Biochemist: The target is a DUF4258 domain-containing protein from Actinomycetota.

Target sequence: MTADYNFTVAGLRRVLSRDLSPAAVWQVLGSDRRVIRRADPYVLVIGISDTGDYLAVLVQPAGEDDGEDLGWDVVDARPLDEQEREAFNKITGRTP

Starting nanobody, numbered sequentially: EVQLVESGGGLVQAGGSLRLSCVASGITISDRLLAWYRQPPGNERDWVATIRDSRTHYADSVKGRFTVSRDNAKNTLYLQMNSLEPEDTATYYCWDVLRNIWGQGTLVTVSS

The two are predicted to dock like this:
Amino acid sequence: MTADYNFTVAGLRRVLSRDLSPAAVWQVLGSDRRVIRRADPYVLVIGISDTGDYLAVLVQPAGEDDGEDLGWDVVDARPLDEQEREAFNKITGRTP
Amino acid sequence: EVQLVESGGGLVQAGGSLRLSCVASGITISDRLLAWYRQPPGNERDWVATIRDSRTHYADSVKGRFTVSRDNAKNTLYLQMNSLEPEDTATYYCWDVLRNIWGQGTLVTVSS
Repeated sequence: MTADYNFTVAGLRRVLSRDLSPAAVWQVLGSDRRVIRRADPYVLVIGISDTGDYLAVLVQPAGEDDGEDLGWDVVDARPLDEQEREAFNKITGRTP
Repeated sequence: EVQLVESGGGLVQAGGSLRLSCVASGITISDRLLAWYRQPPGNERDWVATIRDSRTHYADSVKGRFTVSRDNAKNTLYLQMNSLEPEDTATYYCWDVLRNIWGQGTLVTVSS
């Protein structure tokens, strides 16, 4: 409810250029098991899609002129490498 | 292969200045989203500053005193810290946000 996500044009292009599915990005952003890092105004969301893809998703607040419910823009995403997946599993307690 | 290495920390008196460096190897820092974080002794890490392209953002506690910049020719991110206060005492880290790569940190101690 409080988290509302949209792709920027550039973000969608980056995701598609990496052969990532927009659905997998949405699944990561909606996942219960996520690692969150802030670098205001940006947030990095790390998680696993429903098909088991580990992704890092970069979001920023949407445009500010419209008021209080800005939502978030997806500006980039990438798959995790093997070391990153191992670290994520350790932090979140996930077993293979 | 990809590394971020901070330097320039040390002991400085309140009101003084330091410039921290974060040298990158294995990546080119241009066009990257980079950040500075700090961890005061016995406390959690706090966000300090963010740079992407020419846009910069700062935590309220450091705004006006700290300036983040980068030198693409030297592949180095900088944090210029002025008007230092004892509350700025911390280990300072640089971070490649998208790649989730952290440096080892450099200790800054501000004495009164």

Structural biologist: Every structure here, and every gain, loss or tie, is a computed estimate rather than a measurement.

Biochemist: The first variant combines D53R in CDR2 and N100D in CDR3. D53 has no steady contact, and N100 only grazes the target around R37 and E84. Would this hurt the binder's grip?

Structural biologist: Yes, predicted binding weakens, and the starting design remains the reference. No reliable pose emerges, so neither mutation can be singled out.

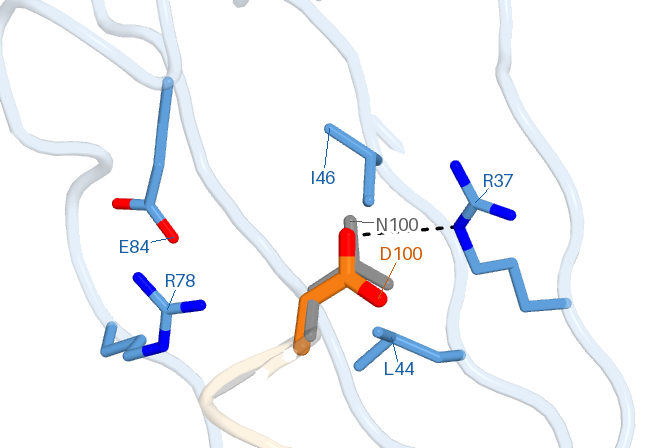
N100D near target R37, L44, I46, R78 and E84, with the old side chain gray, the new one orange and target residues blue. In every panel, a dashed line is a polar contact in that particular model; some don't hold up in repeat predictions, and the text doesn't count them.

Biochemist: Is L33M with T50A deleterious? In CDR1, L33 rests against target Y42 and L58. In CDR2, T50 touches Y42 and hydrogen-bonds to the target backbone at A39 and D40.

Structural biologist: Yes, strongly so in the prediction, with no trustworthy pose. Alanine lacks threonine's hydroxyl, but the more flexible methionine could also be responsible.

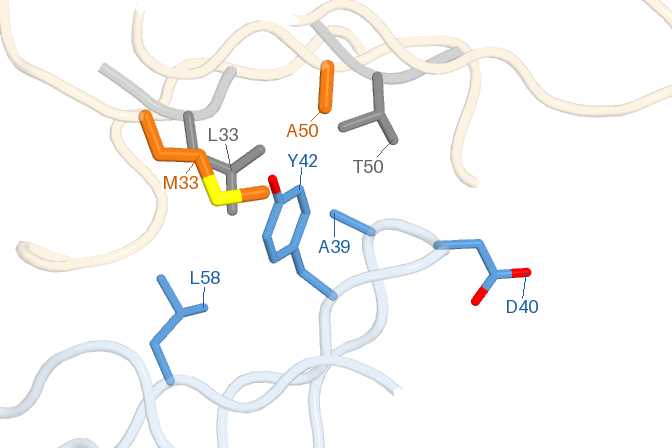
L33M and T50A with target A39, D40, Y42 and L58.

Biochemist: How would you describe the impact of H57I with V97K? H57 in CDR2 lies against target P41, and V97 in CDR3 against A39.

Structural biologist: Very negative, most likely. The model cannot place this binder confidently. A lysine charge may suit valine's nonpolar site poorly, though H57I confounds that reading.

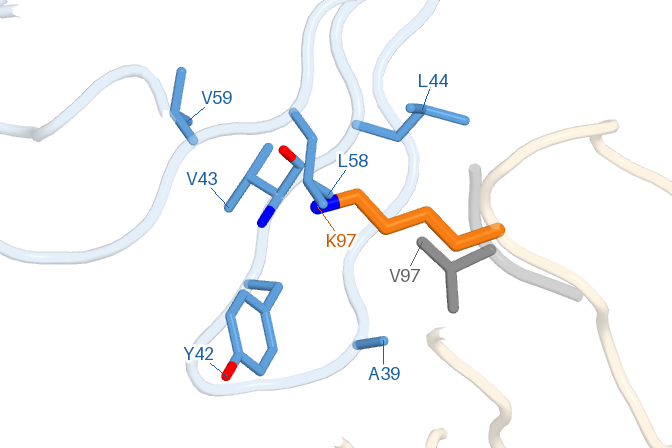
V97K near target A39, Y42, L44 and L58, with the variant laid onto the earlier pose.

Biochemist: R99 in CDR3 contacts target R78, including through a backbone hydrogen bond, and sits near positive R18. Would R99L hurt?

Structural biologist: No, predicted binding improves greatly, and this becomes the reference. The pose shifts: L99 settles against target E84, and binder R32 forms a salt bridge with E84, while framework Y37 loses its hydrogen bond to target R38. Removing a positive charge beside two target arginines probably relieves repulsion.

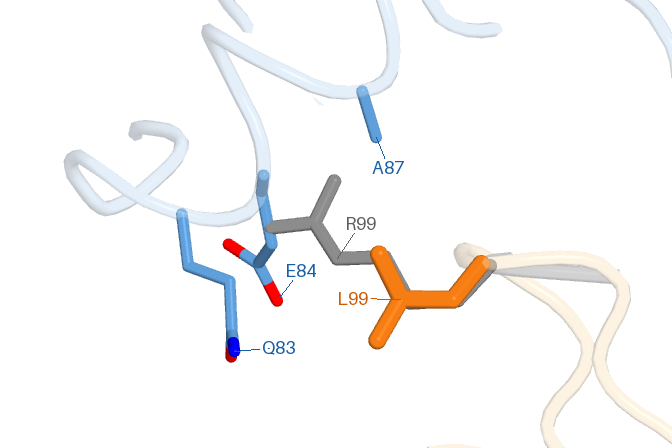
R99L with target Q83, E84 and A87, the old binder laid onto the new pose.

Biochemist: In this pose, binder H57 touches target P41 and Y42 and hydrogen-bonds to Y42. Is H57E deleterious?

Structural biologist: Yes, it is predicted to be. Glutamate still touches both residues but loses the hydrogen bond, which may explain the decline.

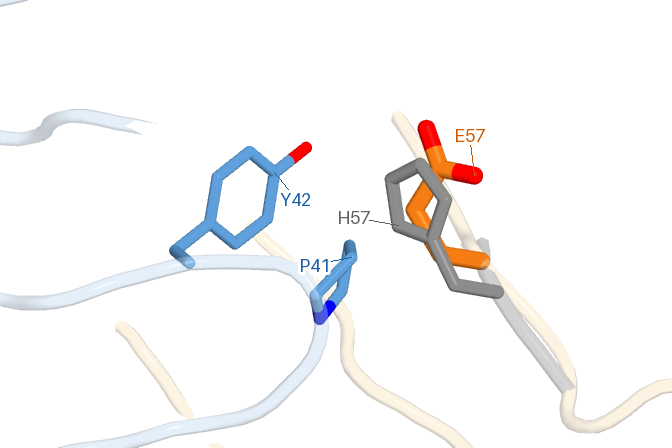
H57E with target P41 and Y42.

Biochemist: What impact does L98F have? This CDR3 leucine nestles against target L44, I46 and E84, with a backbone hydrogen bond to R37.

Structural biologist: A large negative one, most likely. Phenylalanine keeps all that and also reaches target A56, R78 and L80. The contacts don't explain the loss, though the ring may be too bulky.

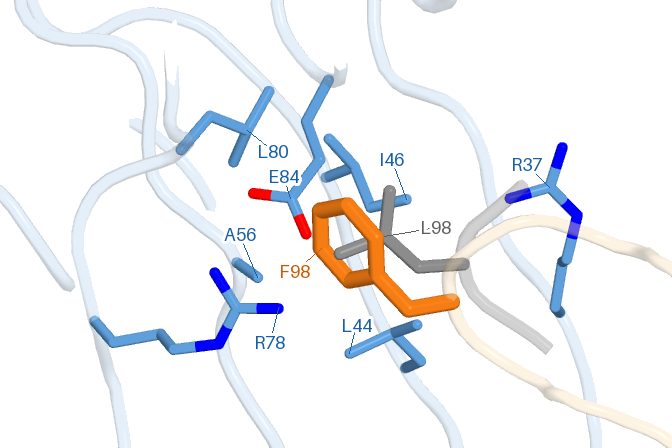
L98F with target R37, L44, I46, A56, R78, L80 and E84.

Biochemist: Binder L33 now leans on target Y42. Would L33P hurt the grip?

Structural biologist: Yes, modelled binding weakens sharply, and no dependable pose remains. Proline shortens the side chain's reach and restricts the backbone, which could distort the end of CDR1.

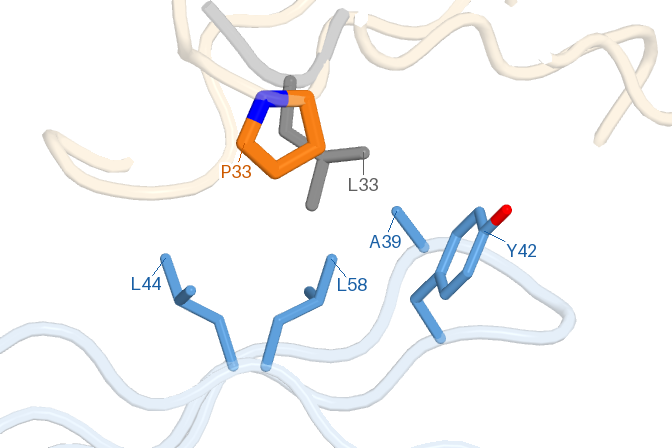
L33P near target A39, Y42, L44 and L58.

Biochemist: Is T50I deleterious? The threonine hydrogen-bonds to the backbone of target D40 and touches Y42.

Structural biologist: Yes, severely, by prediction. Isoleucine contacts target A39 and Y42, but the hydrogen bond disappears. Nonpolar packing apparently cannot replace it.

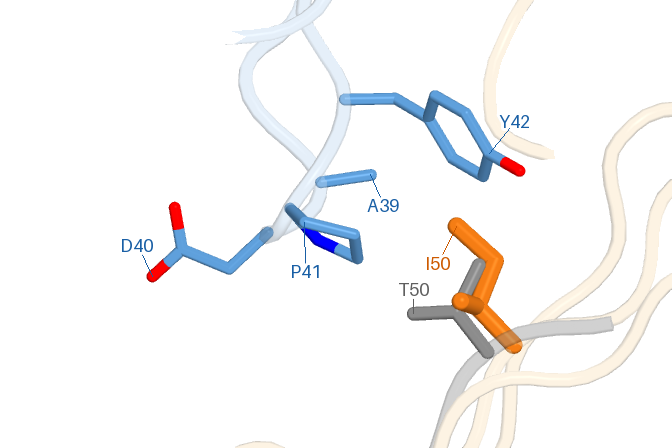
T50I with target A39, D40, P41 and Y42.

Biochemist: What about H57L, at the histidine that touches target P41 and hydrogen-bonds to Y42?

Structural biologist: Very negative, most likely. Like glutamate, leucine keeps the packing but loses the bond. That suggests histidine's ring suits this site by providing both.

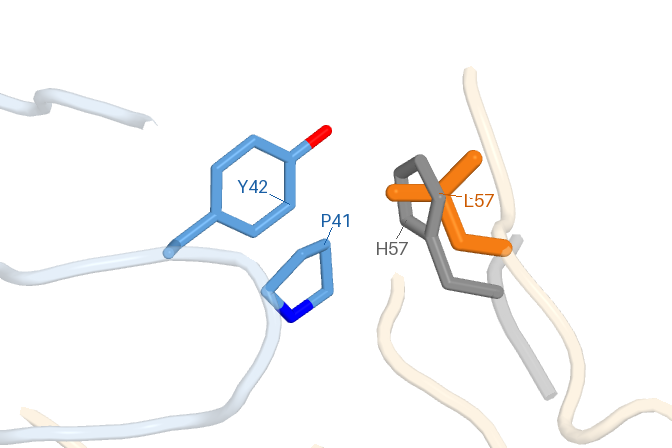
H57L with target P41 and Y42.

Biochemist: Binder D53 currently forms a salt bridge with target R14. Would D53S hurt?

Structural biologist: No, predicted binding holds about steady, and the reference stays. Serine makes no lasting contact, and binder R52 loses a hydrogen bond to target Y42. The salt bridge seems dispensable, perhaps because water competes for those charges.

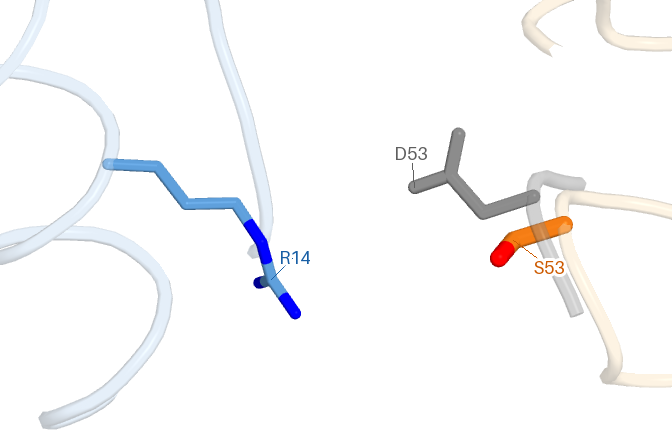
D53S with target R14.

Biochemist: Is D31T with R32K in CDR1 deleterious? D31 has no stable partner, while R32 pairs with target E84 and lies near R78.

Structural biologist: No, it is predicted to be neutral and isn't carried forward. T31 just brushes target R78, and K32 bridges to both D81 and E84. Keeping the positive charge plausibly preserves the role of position 32.

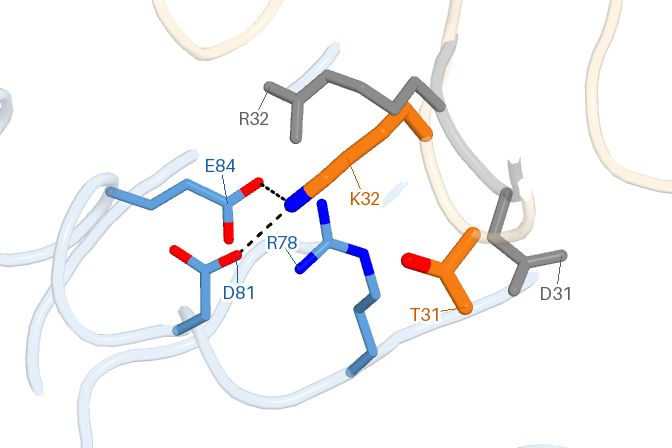
D31T and R32K with target R78, D81 and E84.

Biochemist: How would you describe the impact of R52Y with D53R in CDR2? R52 touches target Y42 and L58, hydrogen-bonds to Y42 and sits near positive R14, which pairs with binder D53.

Structural biologist: Positive, most likely, and this becomes the reference. Y52 packs against target Y42, L58 and D76 and hydrogen-bonds to D76. R53 gives up the salt bridge and lies near R18, a like charge. Tyrosine looks the likelier contributor, adding a ring and removing repulsion from R14, but no variant isolates it.

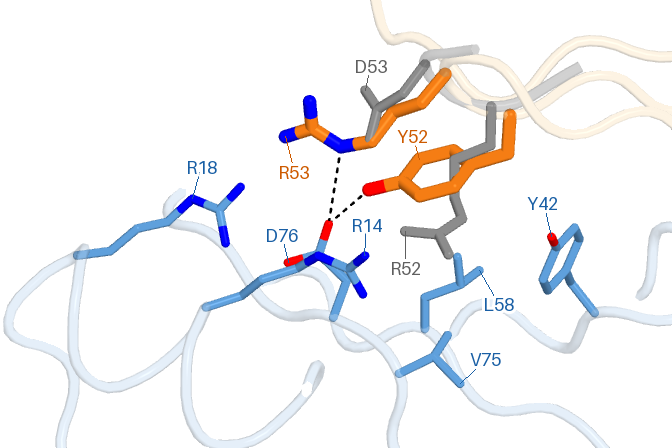
R52Y and D53R with target R14, R18, Y42, L58, V75 and D76.

Biochemist: Would Y52L with L99F hurt? Y52 has those contacts with target Y42, L58 and D76, and L99 touches E84.

Structural biologist: Yes, predicted binding falls steeply, with no credible pose. Leucine cannot make tyrosine's hydrogen bond, and phenylalanine adds bulk at 99. Either could be the cause.

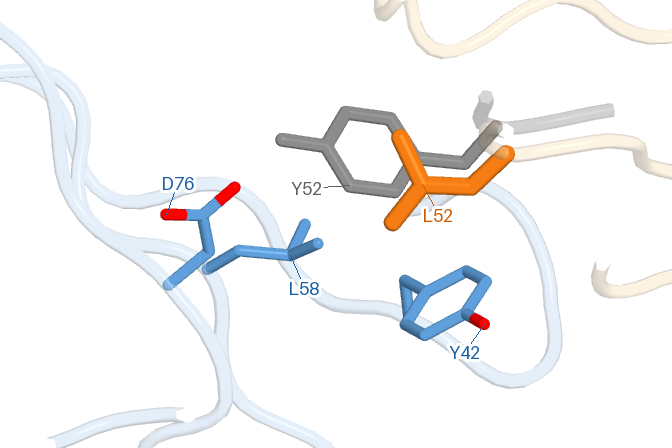
Y52L near target Y42, L58 and D76.

Biochemist: Is L33V deleterious, with the leucine now against target Y42 and L44?

Structural biologist: Yes, markedly, in the model. Valine touches L58 instead, while binder W95 loses target R37 and V97 loses L44. The shorter side chain may unsettle the surrounding packing.

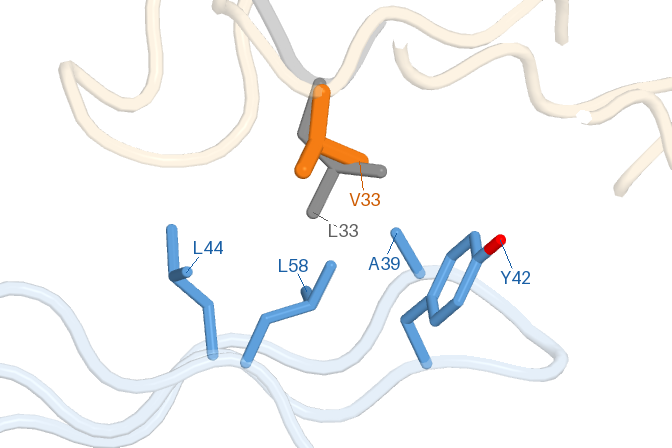
L33V with target A39, Y42, L44 and L58.

Biochemist: What is the impact of N100D alone, where the asparagine rests against target R37?

Structural biologist: Negligible, most likely, so the reference keeps asparagine. Aspartate adds a salt bridge to R37, while binder V97 loses contact with target A39. The charge pair may barely repay the cost of shedding water.

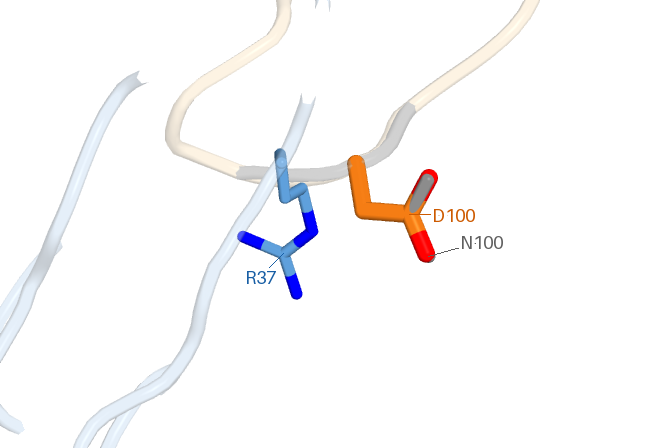
N100D with target R37.

Biochemist: Would T50V with R53H hurt? T50 still bonds to the backbone of target D40 and touches Y42, and R53 sits near target R18.

Structural biologist: Yes, binding is expected to weaken. H53 gains packing and a hydrogen bond with target R14, whereas V50 keeps Y42 but loses the D40 bond. Valine has threonine's shape without its hydroxyl, so I suspect that loss, although both mutations may contribute.

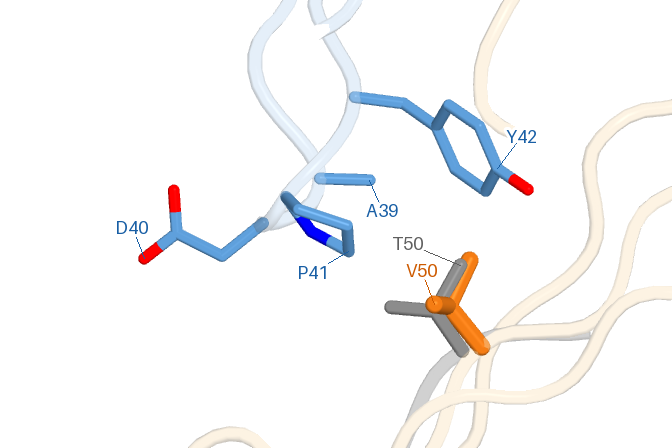
T50V with target A39, D40, P41 and Y42.

Biochemist: Is T50I deleterious in this reference, where T50 has those same D40 and Y42 contacts?

Structural biologist: Yes, the predicted loss is again large. I50 touches only target A39, and binder G26, W47 and W95 lose their contacts with Q83, D40 and R37, respectively. The hydroxyl probably helps anchor the pose.

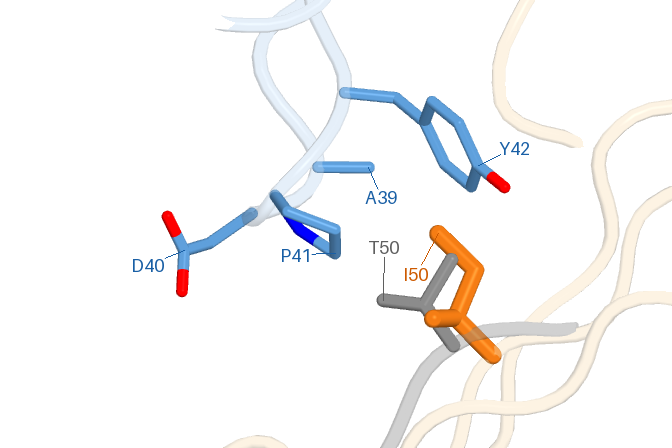
T50I with target A39, D40, P41 and Y42.

Biochemist: How would you describe the impact of L98K? L98 still packs against target L44, I46 and E84, its backbone bonded to R37.

Structural biologist: Strongly negative, most likely. The pose shifts, putting K98 against target L58 and near positive R14, with a backbone bond to R78. Binder R32 loses its salt bridge to E84. Leucine's largely hydrophobic site presumably rejects a charge.

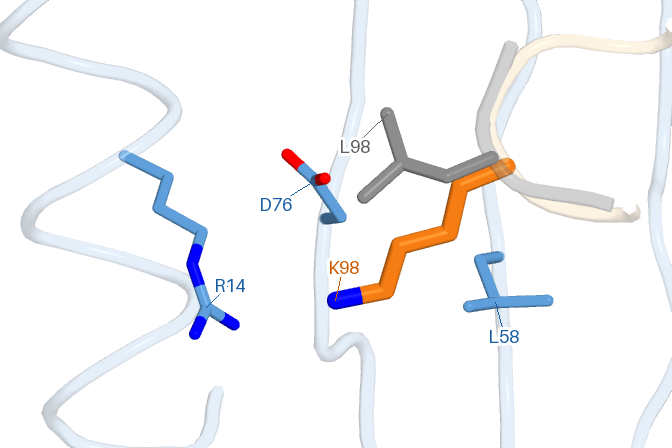
L98K with target R14, L58 and D76, the old binder laid onto the new pose.

Biochemist: Which design is best overall?

Structural biologist: The one carrying R52Y, D53R and R99L. Its predicted binding is far better than the starting design's, and its interface is modelled with confidence.

Final sequence: EVQLVESGGGLVQAGGSLRLSCVASGITISDRLLAWYRQPPGNERDWVATIYRSRTHYADSVKGRFTVSRDNAKNTLYLQMNSLEPEDTATYYCWDVLLNIWGQGTLVTVSS

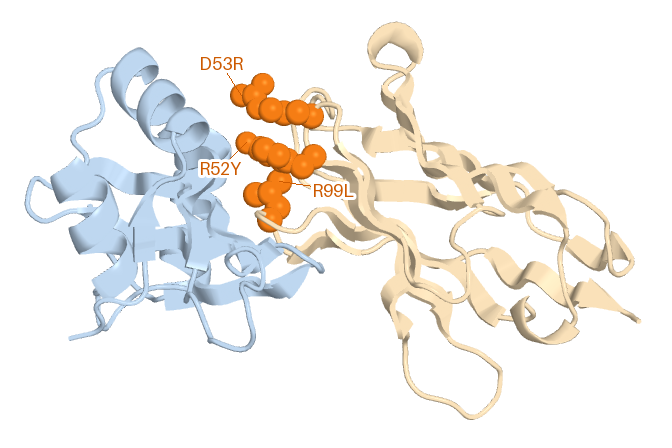
The final complex, with the target pale blue, the binder pale orange and the mutated side chains as orange spheres.

Biochemist: What does this target want from a binder?

Structural biologist: The predictions favor leucine at binder positions 33 and 98, covering target Y42, L44 and I46, with W95 and V97 packing near target R37. They favor precise hydrogen bonds too: T50 to the backbone of target D40, H57 to Y42 and, less certainly, Y52 to D76. Position 99 does much better with leucine than arginine, and either arginine or lysine at 32 can pair with target E84. Positions 31, 53 and 100 appear more tolerant.

The predictions argue against removing the hydroxyl at 50, replacing histidine at 57, putting valine or proline at 33, or placing phenylalanine or lysine at 98. Extra contacts and salt bridges alone are no guarantee of better predicted binding.